Engineer: The target is amidophosphoribosyltransferase from Brumimicrobium, possibly a single domain of it: MYLKAYLLMKSKLLKIGKQYFEGITSLIFPHFCVVCGSELNQKTEHLCFSCEEELHYTYFEKYEDYSIADQVFWGRLNIENVFALLYYEAGTSTKKILHHIKYSEGVDLAHFMGKMLARKLKNNPKFADIEVLLPVPIHSKKKFSRGYNQSLLIAKGVSEELGIPILDVLYRKRHDKSQTRKSKEERYENVKDKFALKKGALLGVKHVMIIDDVLTTGATLEFAARAVFEDDKNVKVSLGTLAVAH

The starting design is a 74-residue minibinder: SQRAVKREMEKLTEAFFAALDRNADEDDRGAELSGGSLSDNRRDESQYSPQTLEASATYYSRFAPYRKQYRALQ

Backbone model:
């Protein structure tokens, strides 16, 4: 009698505990659309159907030739293909998403947007032979204040959809480490060389994609691509971003 | 499982980075001994230790089957 009552009570307590855990996890996870604030039905979603459908997509994946994003680098570097998921315009949903990623604990959102980026690249001949993803390293000051690298998180979303490895092998050069006795001209030239590549990381690789959150002037991506070309001039470099300034 | 395949892919990548770190001093010495050429092709294999060349070949050859398996489970 007492053993039966104990076992029955233990079973009820386990059931109640499970219900509390599920209730707590639902309260912890985002349930609101980043753009409009409407309630979301699924824990893994960050945009409601309407807001996701109404994003200002570039549709560059449908182009047989070059886009305005590719044109940014003409005359500067030999970039294979440039992709951006969205147009960036002030006062738009794109701005809200990028702001949330940068300033509002956007770890899951950055990863989610990376998956969306990858779905546009999937089955596209221009991007079919990309072998490696190279996230742009975050500046040390931004990493301290933000606590994460949004480009790495975007790349993780792409890697999960496409199975392409992430090699976090680009790093920012230390500006002041050997500046003490250099000429003014030499210090100026070293400031221009913002990135370096971990030696040997890309041996035998023929096509890489560098990942960043936004393409504006192209300066960051240009210097990152130059670090790759200094390693091997024959490697193909493509660029992937969430947004392009139009 | 897809999670298990992903974990194996991550292990391969971590081992690759560790090998690159262990071999870094040897590769720097190799580049110096090659005369510091102004060649634009920095991936000249003569500048890298046999260990670095082997680590790269091993990584990319082992990663490819795991990538195929991972995508099949999606």
């Amino acid at each position: 009698m007492y053993l039966k009552a104990y076992l029955l009570m233990k079973s009820k307590l386990l059931k109640i505990g499970k219900q509390y855990f599920e209730g707590i996890t639902s309260l912890i996870f985002p349930h609101f659309c980043v753009v409009c604030g409407s309630e979301l039905n699924q824990k893994t979603e960050h945009l409601c159907f309407s807001c996701e459908e109404e994003l200002h997509y570039t549709y560059f994946e449908k182009y047989e030739d070059y886009s305005i994003a590719d044109q940014v680098f003409w005359g500067r570097l030999n970039i294979e293909n440039v992709f951006a998921l969205l147009y960036y315009e002030a006062g738009t949903s794109t701005k809200k998403i990028l702001h949330h990623i940068k300033y509002s604990e956007g770890v899951d959102l950055a990863h989610f947007m990376g998956k969306m980026l990858a779905r546009k690249l999937k089955n596209n001949p221009k991007f079919a032979d990309i072998e490696v993803l190279l996230p742009v390293p975050i500046h040390s000051k931004k990493k301290f204040s933000r606590g994460y690298n949004q480009s790495l998180l975007i790349a993780k979303g792409v890697s999960e959809e496409l199975g392409i490895p992430i090699l976090d092998v680009l790093y920012r050069k230390r500006h002041d480490k050997s500046q003490t006795r250099k000429s003014k001209e030499e210090r100026y030239e070293n400031v221009k060389d913002k990135f370096a590549l971990k030696k040997g990381a890309l041996l035998g690789v023929k096509h890489v994609m560098i990942i960043d959150d936004v393409l504006t002037t192209g300066a960051t991506l240009e210097f990152a691509a130059r670090a790759v070309f200094e390693d091997d001039k024959n490697v193909k470099v493509s660029l992937g971003t969430l947004a392009v300034a139009h | 499982s897809q999670r298990a395949v992903k974990r194996e892919m991550e292990k391969l990548t971590e081992a690759f980075f560790a090998a690159l770190d262990r071999n870094a001093d040897e590769d720097d010495r190799g580049a110096e001994l090659s005369g510091g050429s102004l060649s634009d092709n920095r991936r000249d294999e003569s500048q890298y230790s046999p260990q670095t060349l082997e680590a790269s070949a091993t990584y990319y050859s082992r990663f490819a089957p795991y990538r195929k398996q991972y995508r099949a489970l999606q």

Where does it sit?

Analyst: Every structure and binding effect here is computed by a prediction model, not measured in a laboratory. The binder's two helices cover the target's Glu160 to Val169 stretch and its Lys198 to Val205 loop. The connection between those helices reaches target Asp231 to Lys233.

Engineer: The first candidate changes the binder's tyrosine 59 to phenylalanine, arginine 67 to leucine and arginine 71 to lysine. How does it fare?

Analyst: It is strongly disfavored by the calculation. Originally, Tyr59 rests on target Leu167, and both arginines hydrogen-bond to the backbone of target Leu162. Leucine cannot make that bond and lysine is shorter, which may matter, but the candidate has no reliable placement and no swap is isolated. The start remains the current lead.

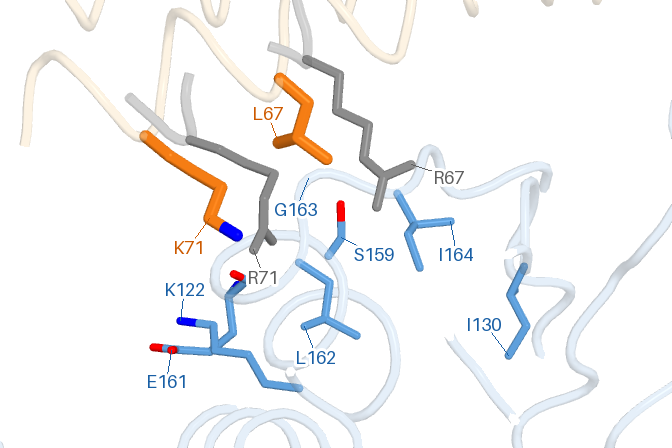
Arginine 67 to leucine and arginine 71 to lysine on the earlier pose near target Leu162 and Gly163, with old side chains gray, new ones orange and target residues blue. The close-ups each come from a single predicted structure, whose polar contacts are dashed; the text goes by what most predictions agree on, which may be fewer bonds.

Engineer: What about phenylalanine 17 to leucine?

Analyst: That is a far better predicted binder and becomes the current lead. Phe17 lies against target Leu167 and Val169, whereas Leu17 only grazes that stretch. Meanwhile, binder Phe16 gains contact with Leu167, so the smaller side chain may let its neighbor settle against the target.

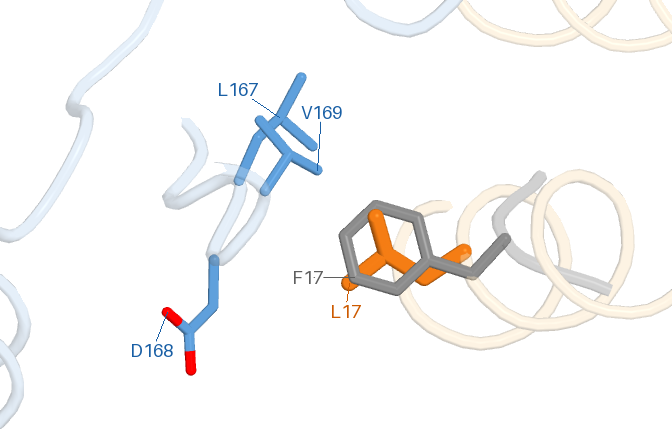
Phenylalanine 17 to leucine beside target Leu167, Asp168 and Val169.

Engineer: And asparagine 41 to glycine?

Analyst: The modelled interaction is essentially unchanged, so the swap is not kept. In the binder's loop, Asn41 has no consistent partner and Gly41 only brushes target Asp232 to Asn234, apparently leaving little to gain or lose.

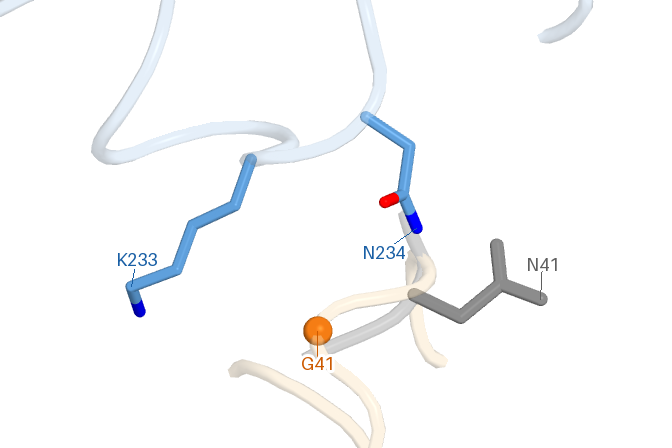
Asparagine 41 to glycine near target Lys233 and Asn234, with the old binder overlaid on the new pose.

Engineer: What does lysine 6 to glutamate do?

Analyst: The modelled interaction gets weaker. Lys6, on the first helix, forms a salt bridge with target Glu160. Glutamate puts a negative charge beside that same acid, probably turning attraction into repulsion.

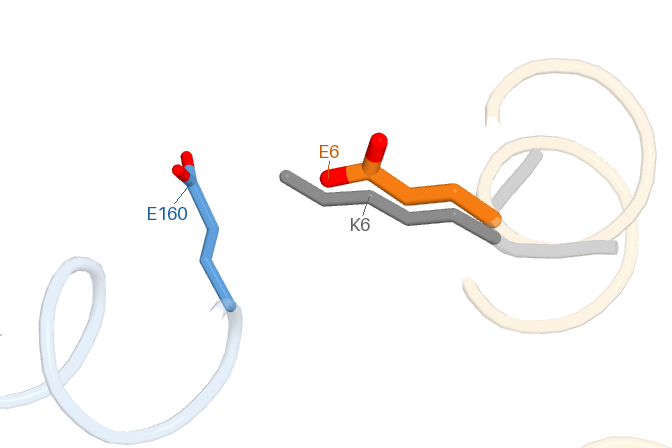
Lysine 6 to glutamate next to target Glu160.

Engineer: On the second helix, how about arginine 67 to tryptophan?

Analyst: The calculation disfavors it. In the current lead, Arg67 bonds to the backbone of target Ile130 and lies against Gly163 and Ile164. Trp67 bonds to the backbone of target Glu160 instead, while binder Tyr70 loses its own bond there. The large ring may be displacing a useful neighbor.

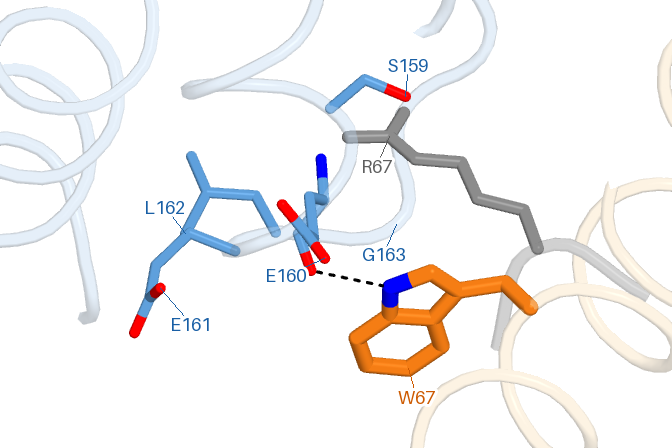
Arginine 67 to tryptophan along target Ser159 to Gly163, with the old binder overlaid on the new pose.

Engineer: What happens with serine 56 to glutamine?

Analyst: It is a much poorer predicted binder. Ser56 sits against target Leu203, and with glutamine no trustworthy complex emerges. A longer polar side chain probably lacks room against that hydrophobic residue.

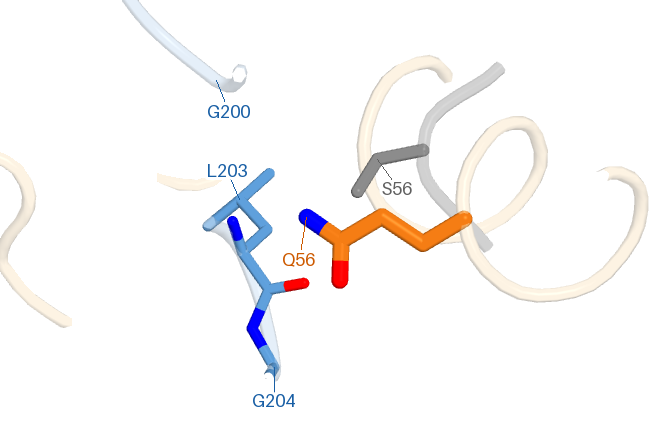
Serine 56 to glutamine on the earlier pose, near target Gly200, Leu203 and Gly204.

Engineer: And threonine 13 to leucine?

Analyst: The modelled interaction gets far weaker. Thr13, on the first helix, only skims target Pro165 to Leu167, yet the leucine version cannot be placed with confidence. Crowding is plausible, since a light contact need not mean there is spare room.

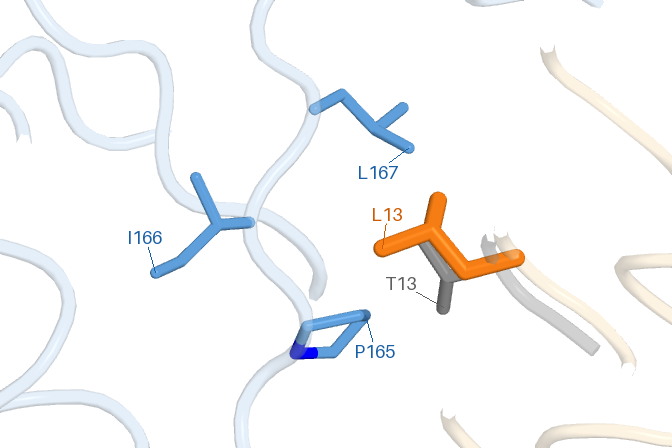
Threonine 13 to leucine facing target Pro165, Ile166 and Leu167.

Engineer: How about tyrosine 59 to tryptophan, tyrosine 70 to histidine and glutamine 74 to lysine together?

Analyst: The set is heavily disfavored by the calculation. Trp59 keeps target Leu167 and adds Pro165. However, His70 lacks tyrosine's bond to the backbone of target Glu160, and Lys74 gives up glutamine's bonds to the Glu160 and Glu161 backbone. Those losses may outweigh the added packing, though the swaps cannot be judged separately.

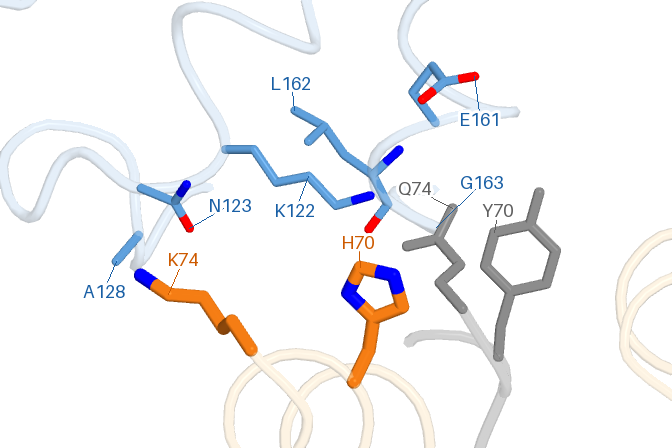
Tyrosine 70 to histidine and glutamine 74 to lysine near target Lys122, Glu161 and Gly163, with the old binder overlaid on the new pose.

Engineer: What about leucine 20 to phenylalanine with glutamine 74 to arginine?

Analyst: This pair makes a far poorer predicted binder, with no dependable pose. Leu20 lies against target Gly200 and Ala201, where a rigid ring might fit badly. Disturbing Gln74's bonds to the target backbone could also be responsible.

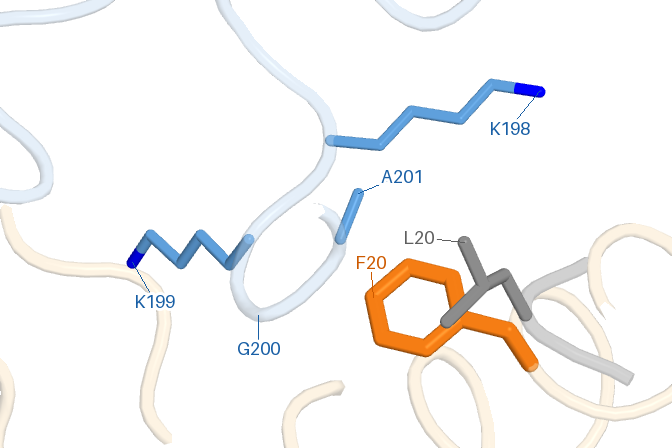
Leucine 20 to phenylalanine beside target Lys198 to Ala201.

Engineer: And lysine 6 to tyrosine with tyrosine 70 to tryptophan?

Analyst: The modelled interaction gets stronger, and both swaps join Leu17 in the current lead. Tyr6 trades the salt bridge for a hydrogen bond to target Ser159 and packing against Ser159, Glu160 and Gly163. Trp70 gives up the bond to the Glu160 backbone but covers target Glu161 to Gly163. Broad rings seem to suit this end of the target helix, though either swap could supply the gain.

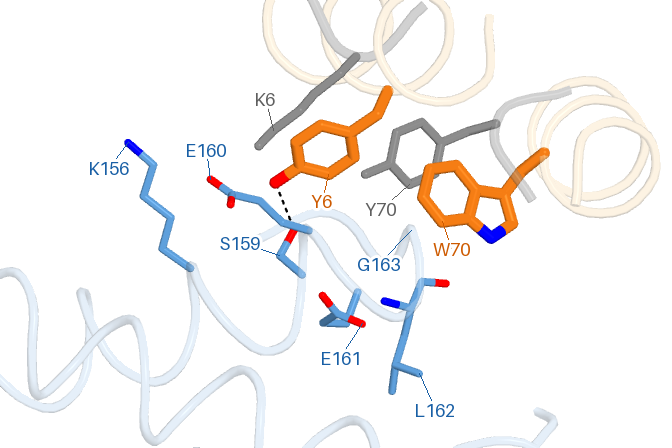
Lysine 6 to tyrosine and tyrosine 70 to tryptophan around target Ser159 to Gly163.

Engineer: From there, what does arginine 67 to valine do?

Analyst: It is disfavored by the calculation. Arg67 has no stable target contact in this lead, and Val67 merely grazes target Gly163, so direct contacts explain little. Binder Tyr6, Met9 and Phe63 each lose a packing partner, suggesting an indirect effect.

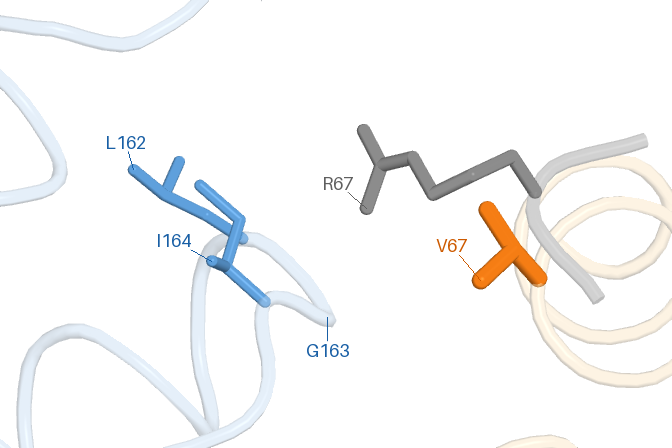
Arginine 67 to valine near target Leu162, Gly163 and Ile164.

Engineer: In the loop, how about arginine 42 to glutamate?

Analyst: The modelled interaction weakens sharply. Arg42 bonds to the backbone of target Glu230 and lies against Glu230 and Asp231, while Glu42 finds no lasting partner. This acidic patch probably welcomes a positive side chain and repels a negative one.

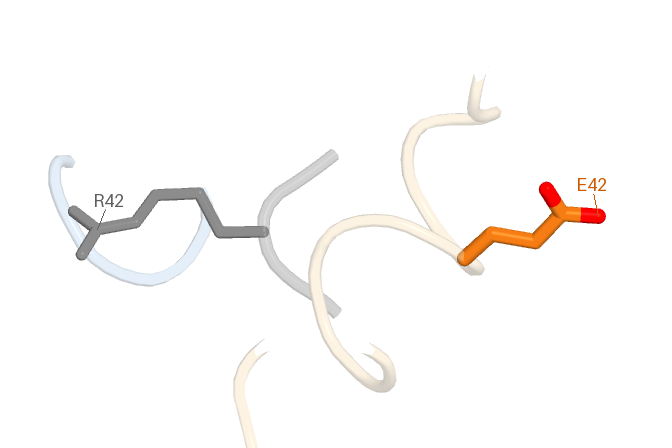
Arginine 42 to glutamate, with the old binder overlaid on the new pose and no target residue close enough to draw.

Engineer: What comes of leucine 20 to tyrosine plus tyrosine 60 to threonine?

Analyst: A much poorer predicted binder, whose position on the target is uncertain. Tyr60 bonds to the backbone of target Ala201 and touches Gly204 and Val205, a span threonine is probably too short to cover. Tyr20 also brings a ring to where leucine meets target Gly200 and Ala201, so either swap could hurt.

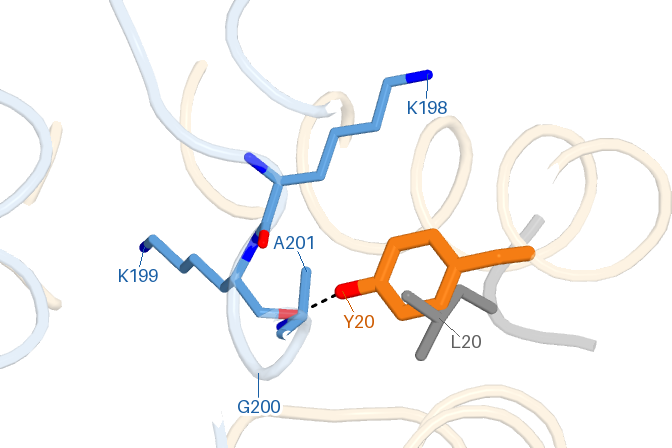
Leucine 20 to tyrosine facing target Lys198 to Ala201.

Engineer: And aspartate 40 to valine, arginine 42 to asparagine and tyrosine 59 to arginine?

Analyst: The calculation strongly disfavors them and yields no convincing arrangement. Asp40 only brushes target Lys233, but Arg42 engages the acidic patch and Tyr59 covers target Leu167. Losing that charge or that ring seems the likelier cause, though neither is isolated here.

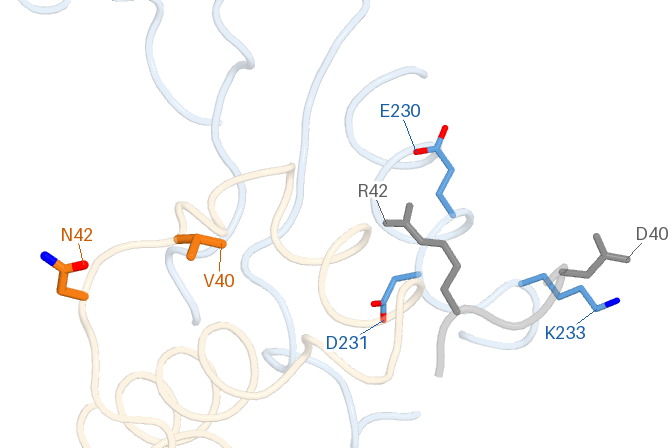
Aspartate 40 to valine and arginine 42 to asparagine on the earlier pose, near target Glu230, Asp231 and Lys233.

Engineer: How does phenylalanine 16 to tyrosine fare?

Analyst: It is a poorer predicted binder. Phe16 rests on target Ala201, while Tyr16 hydrogen-bonds to the backbone of Gly200 and Ala201, and binder Tyr59 loses target Leu167. The new bonds may not repay the cost of taking a hydroxyl out of water and shifting the packing.

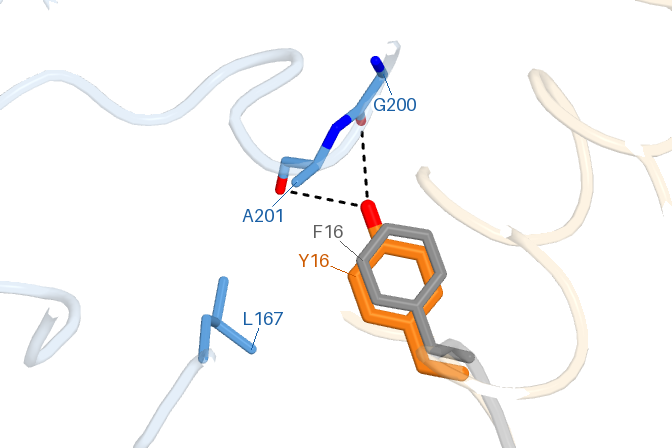
Phenylalanine 16 to tyrosine among target Leu167, Gly200 and Ala201.

Engineer: What about glutamine 2 to arginine, aspartate 40 to serine and serine 56 to alanine?

Analyst: Predicted binding stays about level, and the current lead stands. Position 2 has no regular target contact either way, and position 40 exchanges a faint touch on target Lys233 for one on Glu230. Ala56 keeps the contact with target Leu203, suggesting that small size matters more there than the hydroxyl.

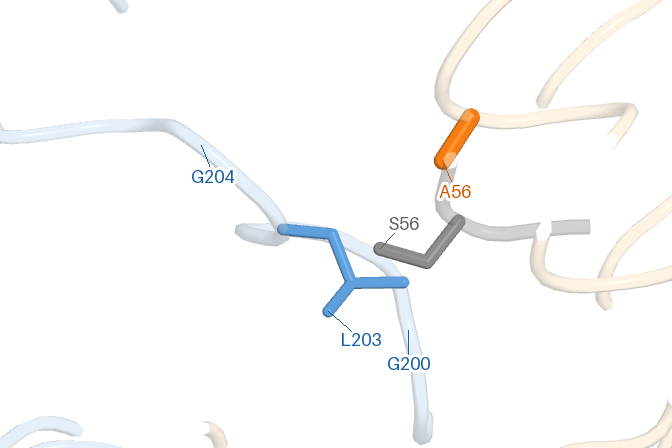
Serine 56 to alanine beside target Gly200, Leu203 and Gly204.

Engineer: And phenylalanine 16 to aspartate with leucine 20 to glutamine?

Analyst: The modelled interaction becomes much weaker, and no reliable pose remains. Phe16 and Leu20 form a hydrophobic face against target Gly200 and Ala201. Polar replacements would probably prefer water to that surface, although their separate costs are unknown.

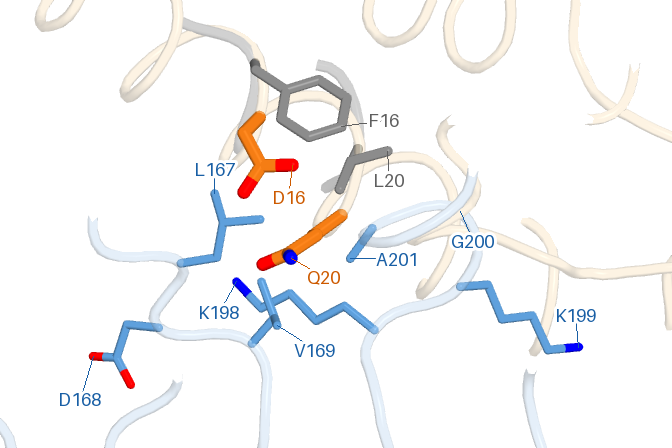
Phenylalanine 16 to aspartate and leucine 20 to glutamine on the earlier pose, near target Leu167 to Val169 and Lys198 to Ala201.

Engineer: How about glycine 30 to leucine, asparagine 41 to glycine and phenylalanine 63 to methionine?

Analyst: This candidate is favored by the calculation and becomes the current lead. Where Asn41 grazes target Asp232, Gly41 makes a backbone-to-backbone hydrogen bond with Lys233. Met63 keeps phenylalanine's contact with target Pro165 but drops Glu131 and Val132. Leu30, like the glycine, has no steady partner, but may firm up the first helix, where binder Ala31 now meets target Lys199. Gly41 alone is neutral in an earlier lead, so the gain may depend on the other swaps or the changed background.

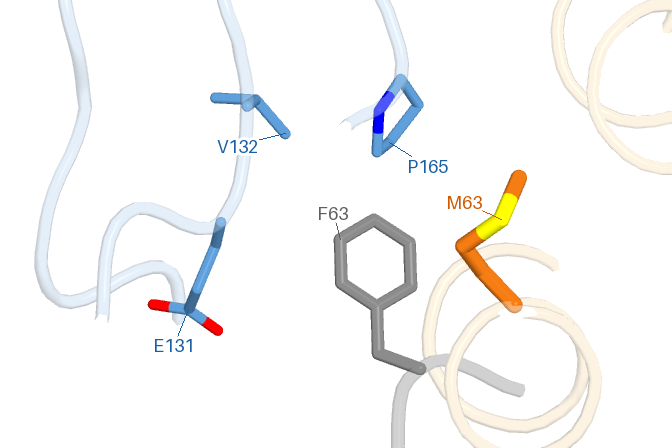
Phenylalanine 63 to methionine near target Glu131, Val132 and Pro165.

Engineer: Which design comes out best overall?

Analyst: That last candidate, a far better predicted binder than the start, with a confidently modelled interface. It carries Tyr6, Leu17, Leu30, Gly41, Met63 and Trp70, and reads: SQRAVYREMEKLTEAFLAALDRNADEDDRLAELSGGSLSDGRRDESQYSPQTLEASATYYSRMAPYRKQWRALQ

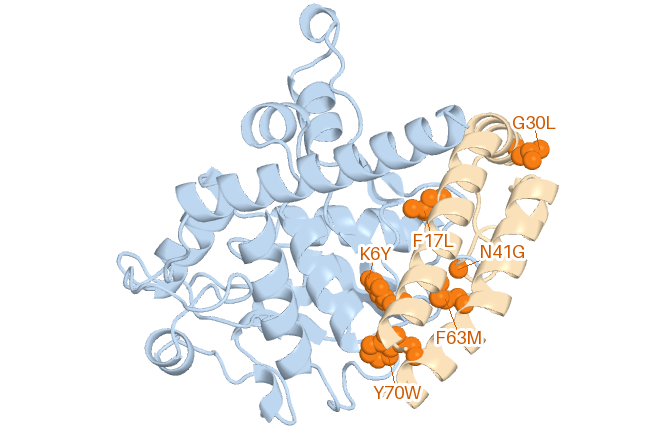
The whole final complex, with the target pale blue, the binder pale orange and side chains that differ from the start as orange spheres.

Engineer: So what does this target want from a binder?

Analyst: The predictions favor a hydrophobic center over target Pro165, Leu167, Gly200 and Ala201, supplied by binder Phe16, Leu20, Tyr59 and Met63, with leucine preferred to phenylalanine at 17. Binder Tyr60 reaches the Ala201 backbone, and a small serine or alanine at 56 fits against target Leu203.

Around that center, they favor the aromatic pair Tyr6 and Trp70 along target Ser159 to Gly163, and arginine at 67. Charges are complementary, with binder Asp21 and Asp28 meeting target Lys198 and Lys199, and binder Arg42 and Arg43 facing target Asp231 and Asp232.

They argue against glutamate at binder positions 6 and 42, extra bulk at 13 and 56, and a hydroxyl on the ring at 16. Aromatic or polar replacements for Leu20 also look risky, though that evidence comes only from combined swaps.